The target was coatomer subunit zeta from Trebouxiophyceae.

Target sequence: MDCGRIQCFLIATTTGSVVYERFYLRFTDVEKADIRAAFQRASEFLITGASDESEFADRYKAGSIALRLEGDIVFYALGTGEYDELNLAETIRAISLGLRDTLKKPTEAALFDNYGRLCMVVDEVINEGILEAVDRDAIQRGMKMKLAGE

Starting minibinder: MSEPRILLLVQLQPRGGTTRYMLVPVPASASEREVERLVRREVSRRSSARDVRIRIRRARSLR

The predicted pose of the binder on its target:
């Protein structure tokens, strides 16, 4: 059908507490709950012994899921069409890198303490479900413009 | 210091089990033999599954 889009981006702790979530389509509450459950099922394959920065993939209906473990947090993304598992993994890596450049230590505590900047980094990388910034320099330029405008 | 890498989408098909997927980064310069070694190493680290059929489904340059 189409190019597809990123439908959801989510950050949670390894214990399951959601830190950040963004849906890029109009989903009902039932659909949102179903997507969250799909992420939880996928994360159950973050098996005993998984090392830091491990990445996994799964499927959800006609779409794709990617996950990335970093410290005590897990990044999740759901996409369709051209936003397959590899594209989503690259999206997550771009956000992770942007967070490291902005927050130094993107831990759960740092994300809560810097929630506005977290939102800005995600918005630099994903614009209405479309991947906009994929490299470090583009993200940094966008962040500098946003922070200067404040 | 960062060497070019390729991200592999690796399909795991355990006998009688649910298909699973892993994402495995490998050096872009890696030989086919080295890629196979790295993929099997990651699979064994992440999975306790017995007979597992492993297929590389897609690859993408990392950047």
């Amino acid at each position: 059908m189409d190019c597809g889009r990123i439908q959801c981006f989510l950050i949670a702790t390894t214990t399951g507490s959601v830190v950040y979530e963004r849906f890029y389509l109009r989903f009902t509450d039932v659909e949102k709950a179903d997507i969250r459950a799909a992420f939880q099922r996928a994360s159950e394959f973050l098996i005993t012994g998984a090392s830091d920065e491990s990445e996994f993939a799964d499927r959800y209906k006609a779409g794709s899921i990617a996950l990335r473990l970093e410290g005590d947090i897990v990044f999740y993304a759901l996409g369709t069409g051209e936003y397959d598992e590899l594209n989503l993994a690259e999206t997550i890596r771009a956000i992770s890198l942007g967070l490291r450049d902005t927050l130094k230590k993107p831990t759960e505590a740092a994300l809560f303490d810097n929630y506005g900047r977290l939102c800005m980094v995600v918005d630099e990388v994903i614009n209405e479900g479309i991947l906009e910034a994929v490299d470090r320099d583009a993200i940094q330029r966008g962040m500098k413009m946003k922070l200067a405008g404040e | 210091m960062s060497e070019p890498r390729i991200l592999l989408l690796v399909q795991l098909q355990p006998r009688g089990g649910t298909t699973r997927y892993m994402l495995v980064p490998v050096p872009a310069s890696a030989s086919e033999r080295e890629v196979e070694r790295l993929v099997r190493r990651e699979v064994s680290r992440r999975s306790s599954a017995r007979d597992v059929r492993i297929r590389i489904r897609r690859a993408r340059s990392l950047r």

Every structure and outcome here was computed, and no binding was measured.

Round 1 tried R20W+L23W, which was expected to give a weaker binder. Both positions lie on the binder's second strand. Neither the start nor the mutant had a reliable pose, so contacts could not explain the difference, and the start remained the working design.

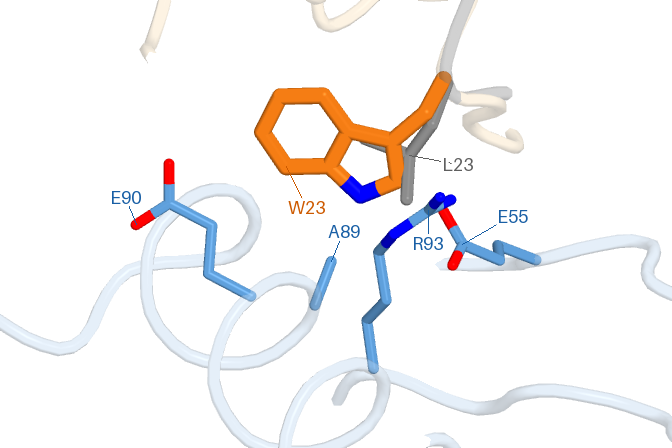
L23W near target E55, A89, E90 and R93, with the old binder laid onto the new pose, the old side chain in gray, the new one in orange and target residues in blue. The close-ups each come from a single predicted structure, whose polar contacts are dashed; only those that persist from model to model count as bonds in the text.

In round 2, R20L+R46Y was predicted to bind more strongly and became the working design. A credible pose emerged: binder L20 rested against target F45, while Y46, on the binder's helix, lay against target A50 and F56 and hydrogen-bonded to S54. Replacing charged arginines probably suited this oily patch, though the credit could not be divided.

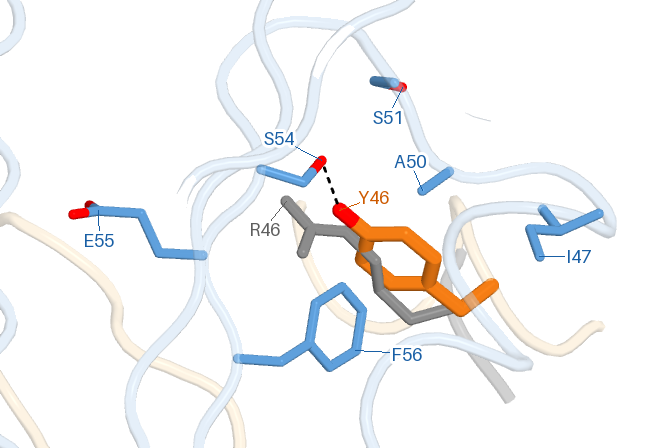
R46Y with target I47, A50, S51, S54, E55 and F56.

Round 3 brought L7M+R60L and an expectation of weaker binding. Binder L7, on the first strand, and R60, on the third, had both touched target L86, and R60 had formed a salt bridge with target E90. With the mutations, the pose became uncertain. Either could have disturbed the fit around L86, and neither was kept.

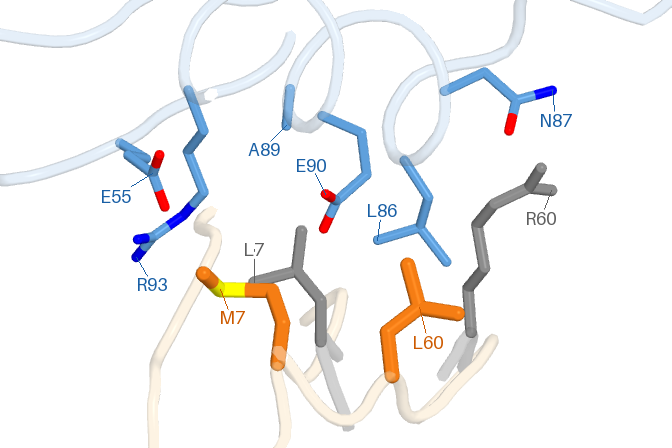
L7M+R60L with target E55, L86, N87, A89, E90 and R93.

R5K+L20H+L62T, in round 4, was also expected to make a weaker binder. Binder R5 had sat near the like-charged target R93, L20 had covered target F45, and the loop residue L62 had leaned on R93. No dependable pose remained, perhaps because two greasy contact residues had turned polar. The set was dropped.

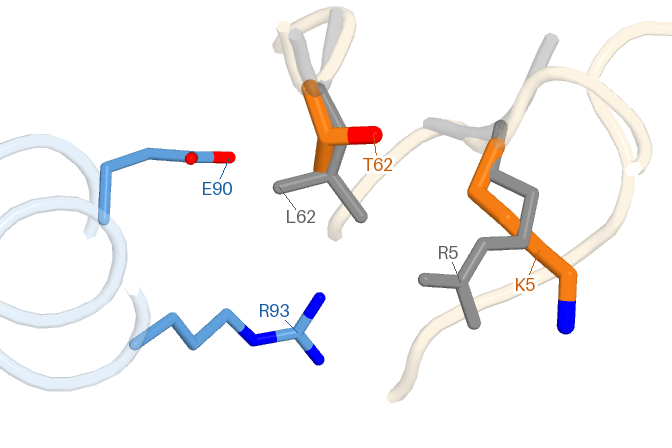
R5K and L62T with target E90 and R93.

Round 5 tested R60Q alone, and predicted binding was about the same. Glutamine kept the contact with target L86 but traded the E90 salt bridge for a hydrogen bond to target N87. Elsewhere, binder Y46 gained contacts with target F45 and L46, while binder L23 lost its packing on A57. The salt bridge thus looked replaceable, but the working design retained R60.

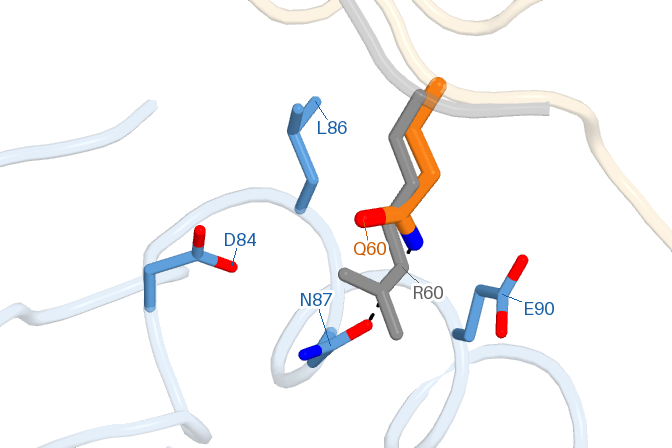
R60Q with target D84, L86, N87 and E90.

With Y46M in round 6, the binder was expected to be neither stronger nor weaker. Methionine held on to target F56 but gave up tyrosine's contact with A50 and hydrogen bond to S54, while binder L20 picked up target L46. Covering F56 may have mattered more than the hydroxyl group did. Tyrosine stayed.

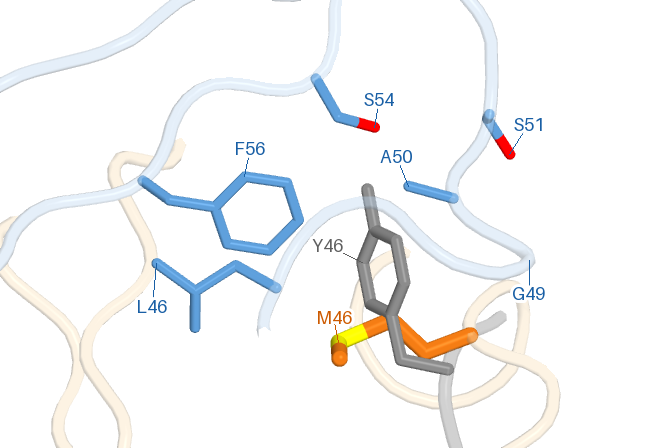
Y46M with target L46, G49, A50, S51, S54 and F56.

Round 7 introduced T18R+L38I, which was expected to be a stronger binder and was carried forward. Binder T18, in a loop, had made no lasting contact. The longer arginine formed a salt bridge with target E44, packed against target R41 despite their shared charge, and hydrogen-bonded to its backbone. Position 38, in the binder's helix, had no consistent target contact before or after. The arginine was the likelier contributor, but it was not tested alone.

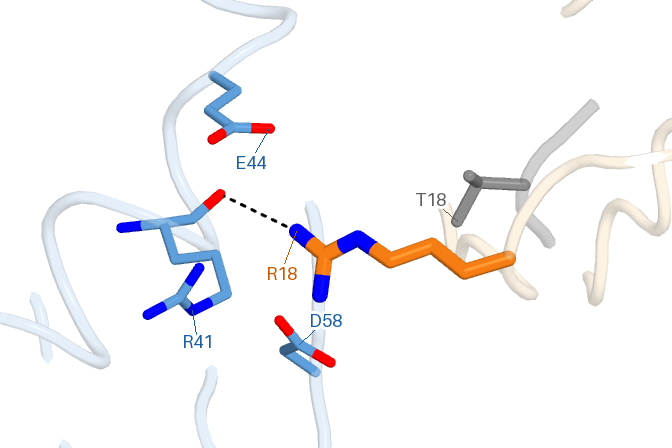
T18R with target R41, E44 and D58.

S47M+A59S+R60Q followed in round 8, raised the predicted binding strength and entered the working design. Binder S47, in a loop, had lacked a stable partner, whereas methionine reached target F45. Position 59 only grazed target L86 either way. Q60 stayed on L86 but lost arginine's contacts with N87 and E90, and binder R18 no longer had its charge near target R41. Since R60Q had been neutral earlier, extra nonpolar cover on F45 was a plausible, unproven explanation.

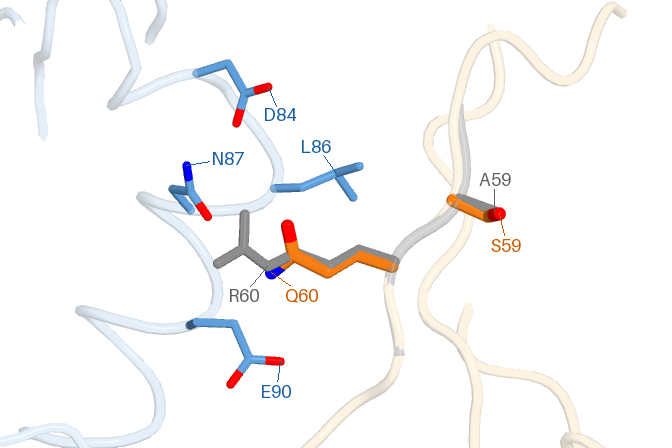
A59S and R60Q with target D84, L86, N87 and E90.

Round 9's Y21W left the expected binding essentially unchanged. Both residues packed on target A57 and made a backbone hydrogen bond with it, pairing the binder's second strand with a target strand. Tryptophan also reached target R59, to no evident benefit. Such backbone pairing can accommodate different side chains, which may explain the tolerance. Y21 was retained.

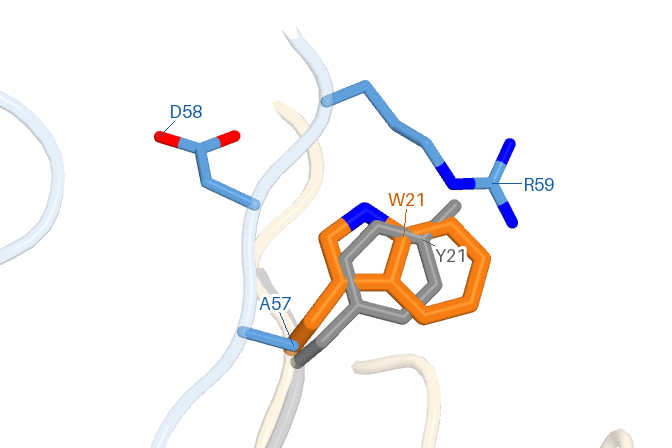
Y21W with target A57, D58 and R59.

For round 10, R45E+Q60E, the prediction was a weaker binder. Position 45 on the binder's helix hydrogen-bonded to target S51 as either residue. E60 still touched target L86 but placed a negative charge beside target E90. That repulsion was a likely cost, although the charge reversal at 45 could also have contributed. Both were discarded.

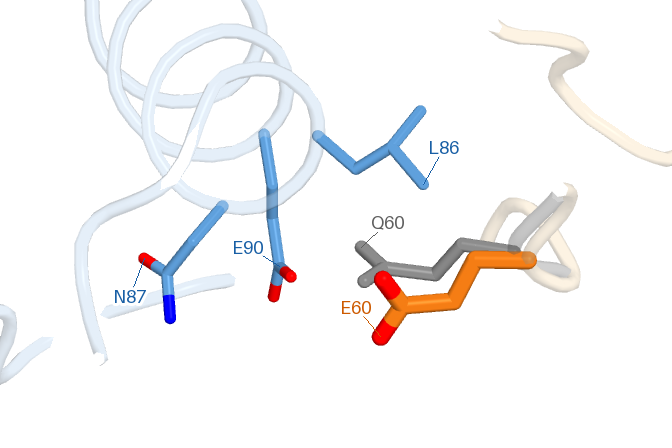
Q60E with target L86, N87 and E90.

A49P, in round 11, made no real difference to predicted binding and was not adopted. This binder loop position had no persistent target contact as alanine or proline. A salt bridge appeared between binder R63 and target E90, without improving the outcome.

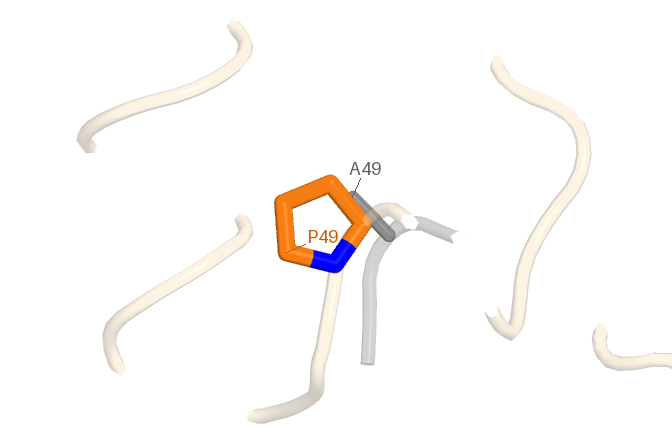
A49P, with no target residue close enough to be drawn.

Round 12 made the single mutation L7H, expected to yield a much weaker binder. Leucine had packed against target L86, whereas histidine lay against target R93 and hydrogen-bonded to it. Binder L23 also lost its packing on target F56 and A57, and binder R5 moved away from R93. The new polar contact apparently could not replace a hydrophobic fit that also helped seat the neighboring strand. L7 stayed.

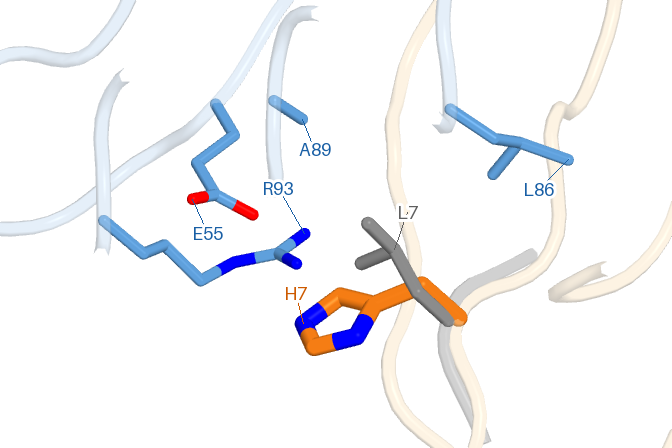
L7H with target E55, L86, A89 and R93.

Far weaker binding was also predicted for L8K+M47W in round 13. Binder position 8 only brushed target L86 before and after, and tryptophan touched target F45 as methionine had, so the contacts did not explain the drop. A charge in the first strand might have unsettled the fold, or the larger ring might have fitted poorly. Neither was kept.

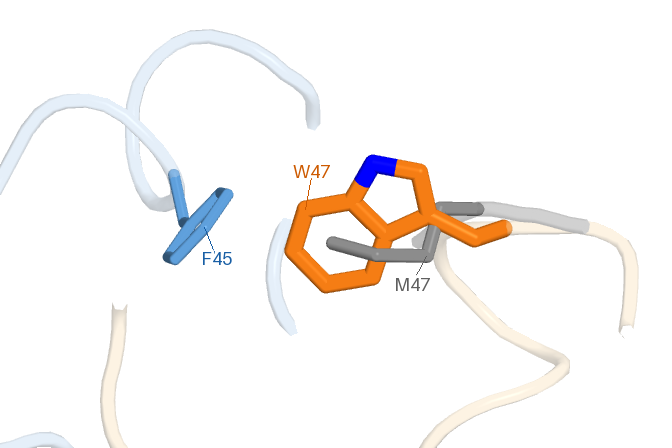
M47W with target F45.

In round 14, L12D+L23W+R63K was expected to be a far weaker binder and was set aside. Binder L12 had lightly touched target F45, and R63 had rested on target V134. L23 had made a backbone hydrogen bond with target E55 while packing on E55, F56 and A57. Afterwards the binder could not be placed reliably. Tryptophan may have crowded the strand pairing, or aspartate may have suited the F45 patch badly, but no single cause was isolated.

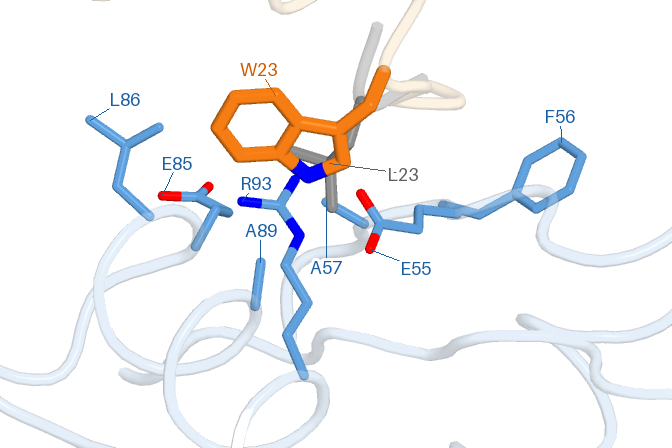
L23W with target E55, F56, A57, E85, L86, A89 and R93.

Round 15 tried M22L, and the resulting binder was expected to be stronger, so it became the working design. Both side chains packed on target F56 from the second strand. Binder Y46 gained contact with target L46 and lost its hydrogen bond to S54, while binder L9 lost contact with target L86. The branched, less flexible leucine may have fitted more snugly, though the contacts alone did not show why.

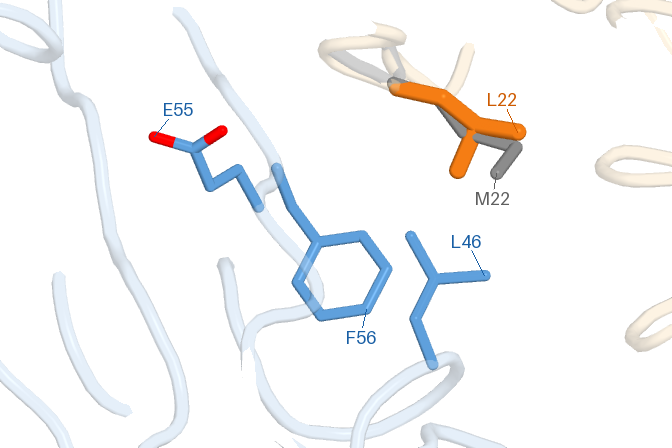
M22L with target L46, E55 and F56.

S59Q+Q60V+S61A, in round 16, weakened predicted binding and was not retained. On the binder's third strand, positions 59 and 61 still only skimmed target L86 and E90, respectively. Valine kept the L86 contact but could not make the hydrogen bond to target N87 that Q60 had by then formed, a possible reason for the decline.

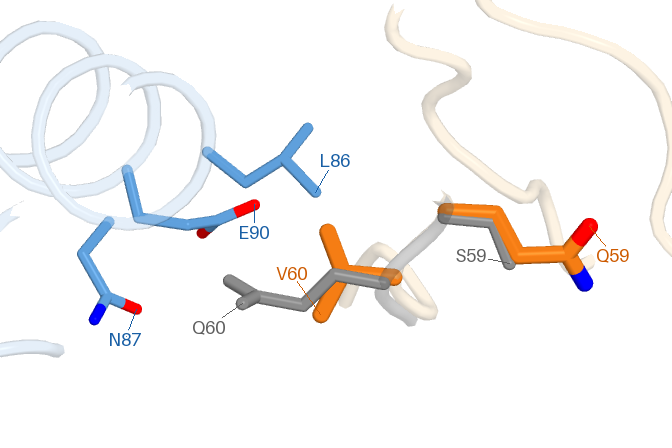
S59Q and Q60V with target L86, N87 and E90.

The best design was therefore the one from round 15, carrying T18R+R20L+M22L+L38I+R46Y+S47M+A59S+R60Q. It had a confidently modelled interface and was expected to be a far stronger binder than the start.

Final sequence: MSEPRILLLVQLQPRGGRTLYLLVPVPASASEREVERIVRREVSRYMSARDVRIRIRRSQSLR

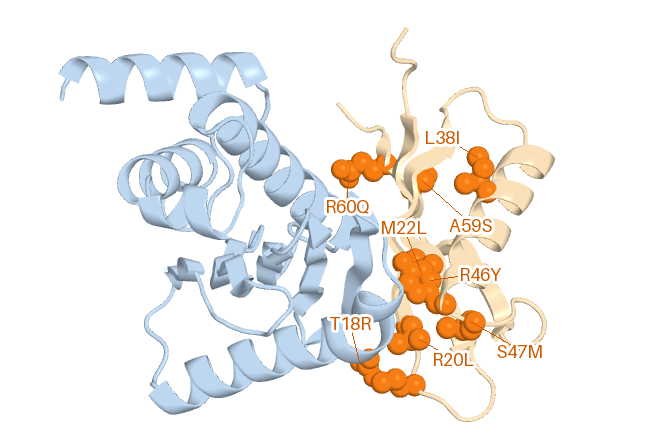
The final complex, with the target in pale blue, the binder in pale orange and side chains that differ from the start as orange spheres.

The predictions favored a binder that paired strands with the target, using the backbones of binder Y21 and L23 against target A57 and E55. Around that pairing, they favored nonpolar cover: binder L20 on target F45, L22 and L23 on F56, and tyrosine or methionine at binder 46, also on F56. Binder L7 on target L86 was the clearest single preference.

At the edges, the favored side chains were long and polar. Binder position 60 accepted arginine or glutamine, both able to lie on target L86 and offer a polar contact. Binder R58 paired with target E85, and R18 ended up paired with target D58 instead of E44, suggesting an adaptable loop contact.

The predictions argued most directly against histidine at binder position 7. Less certainly, because these mutations came in groups, they disfavored an acid beside target E90, a purely nonpolar residue at 60, tryptophan at 23 or 47, and polar or charged replacements for the binder's leucines at 8, 12, 20 and 62.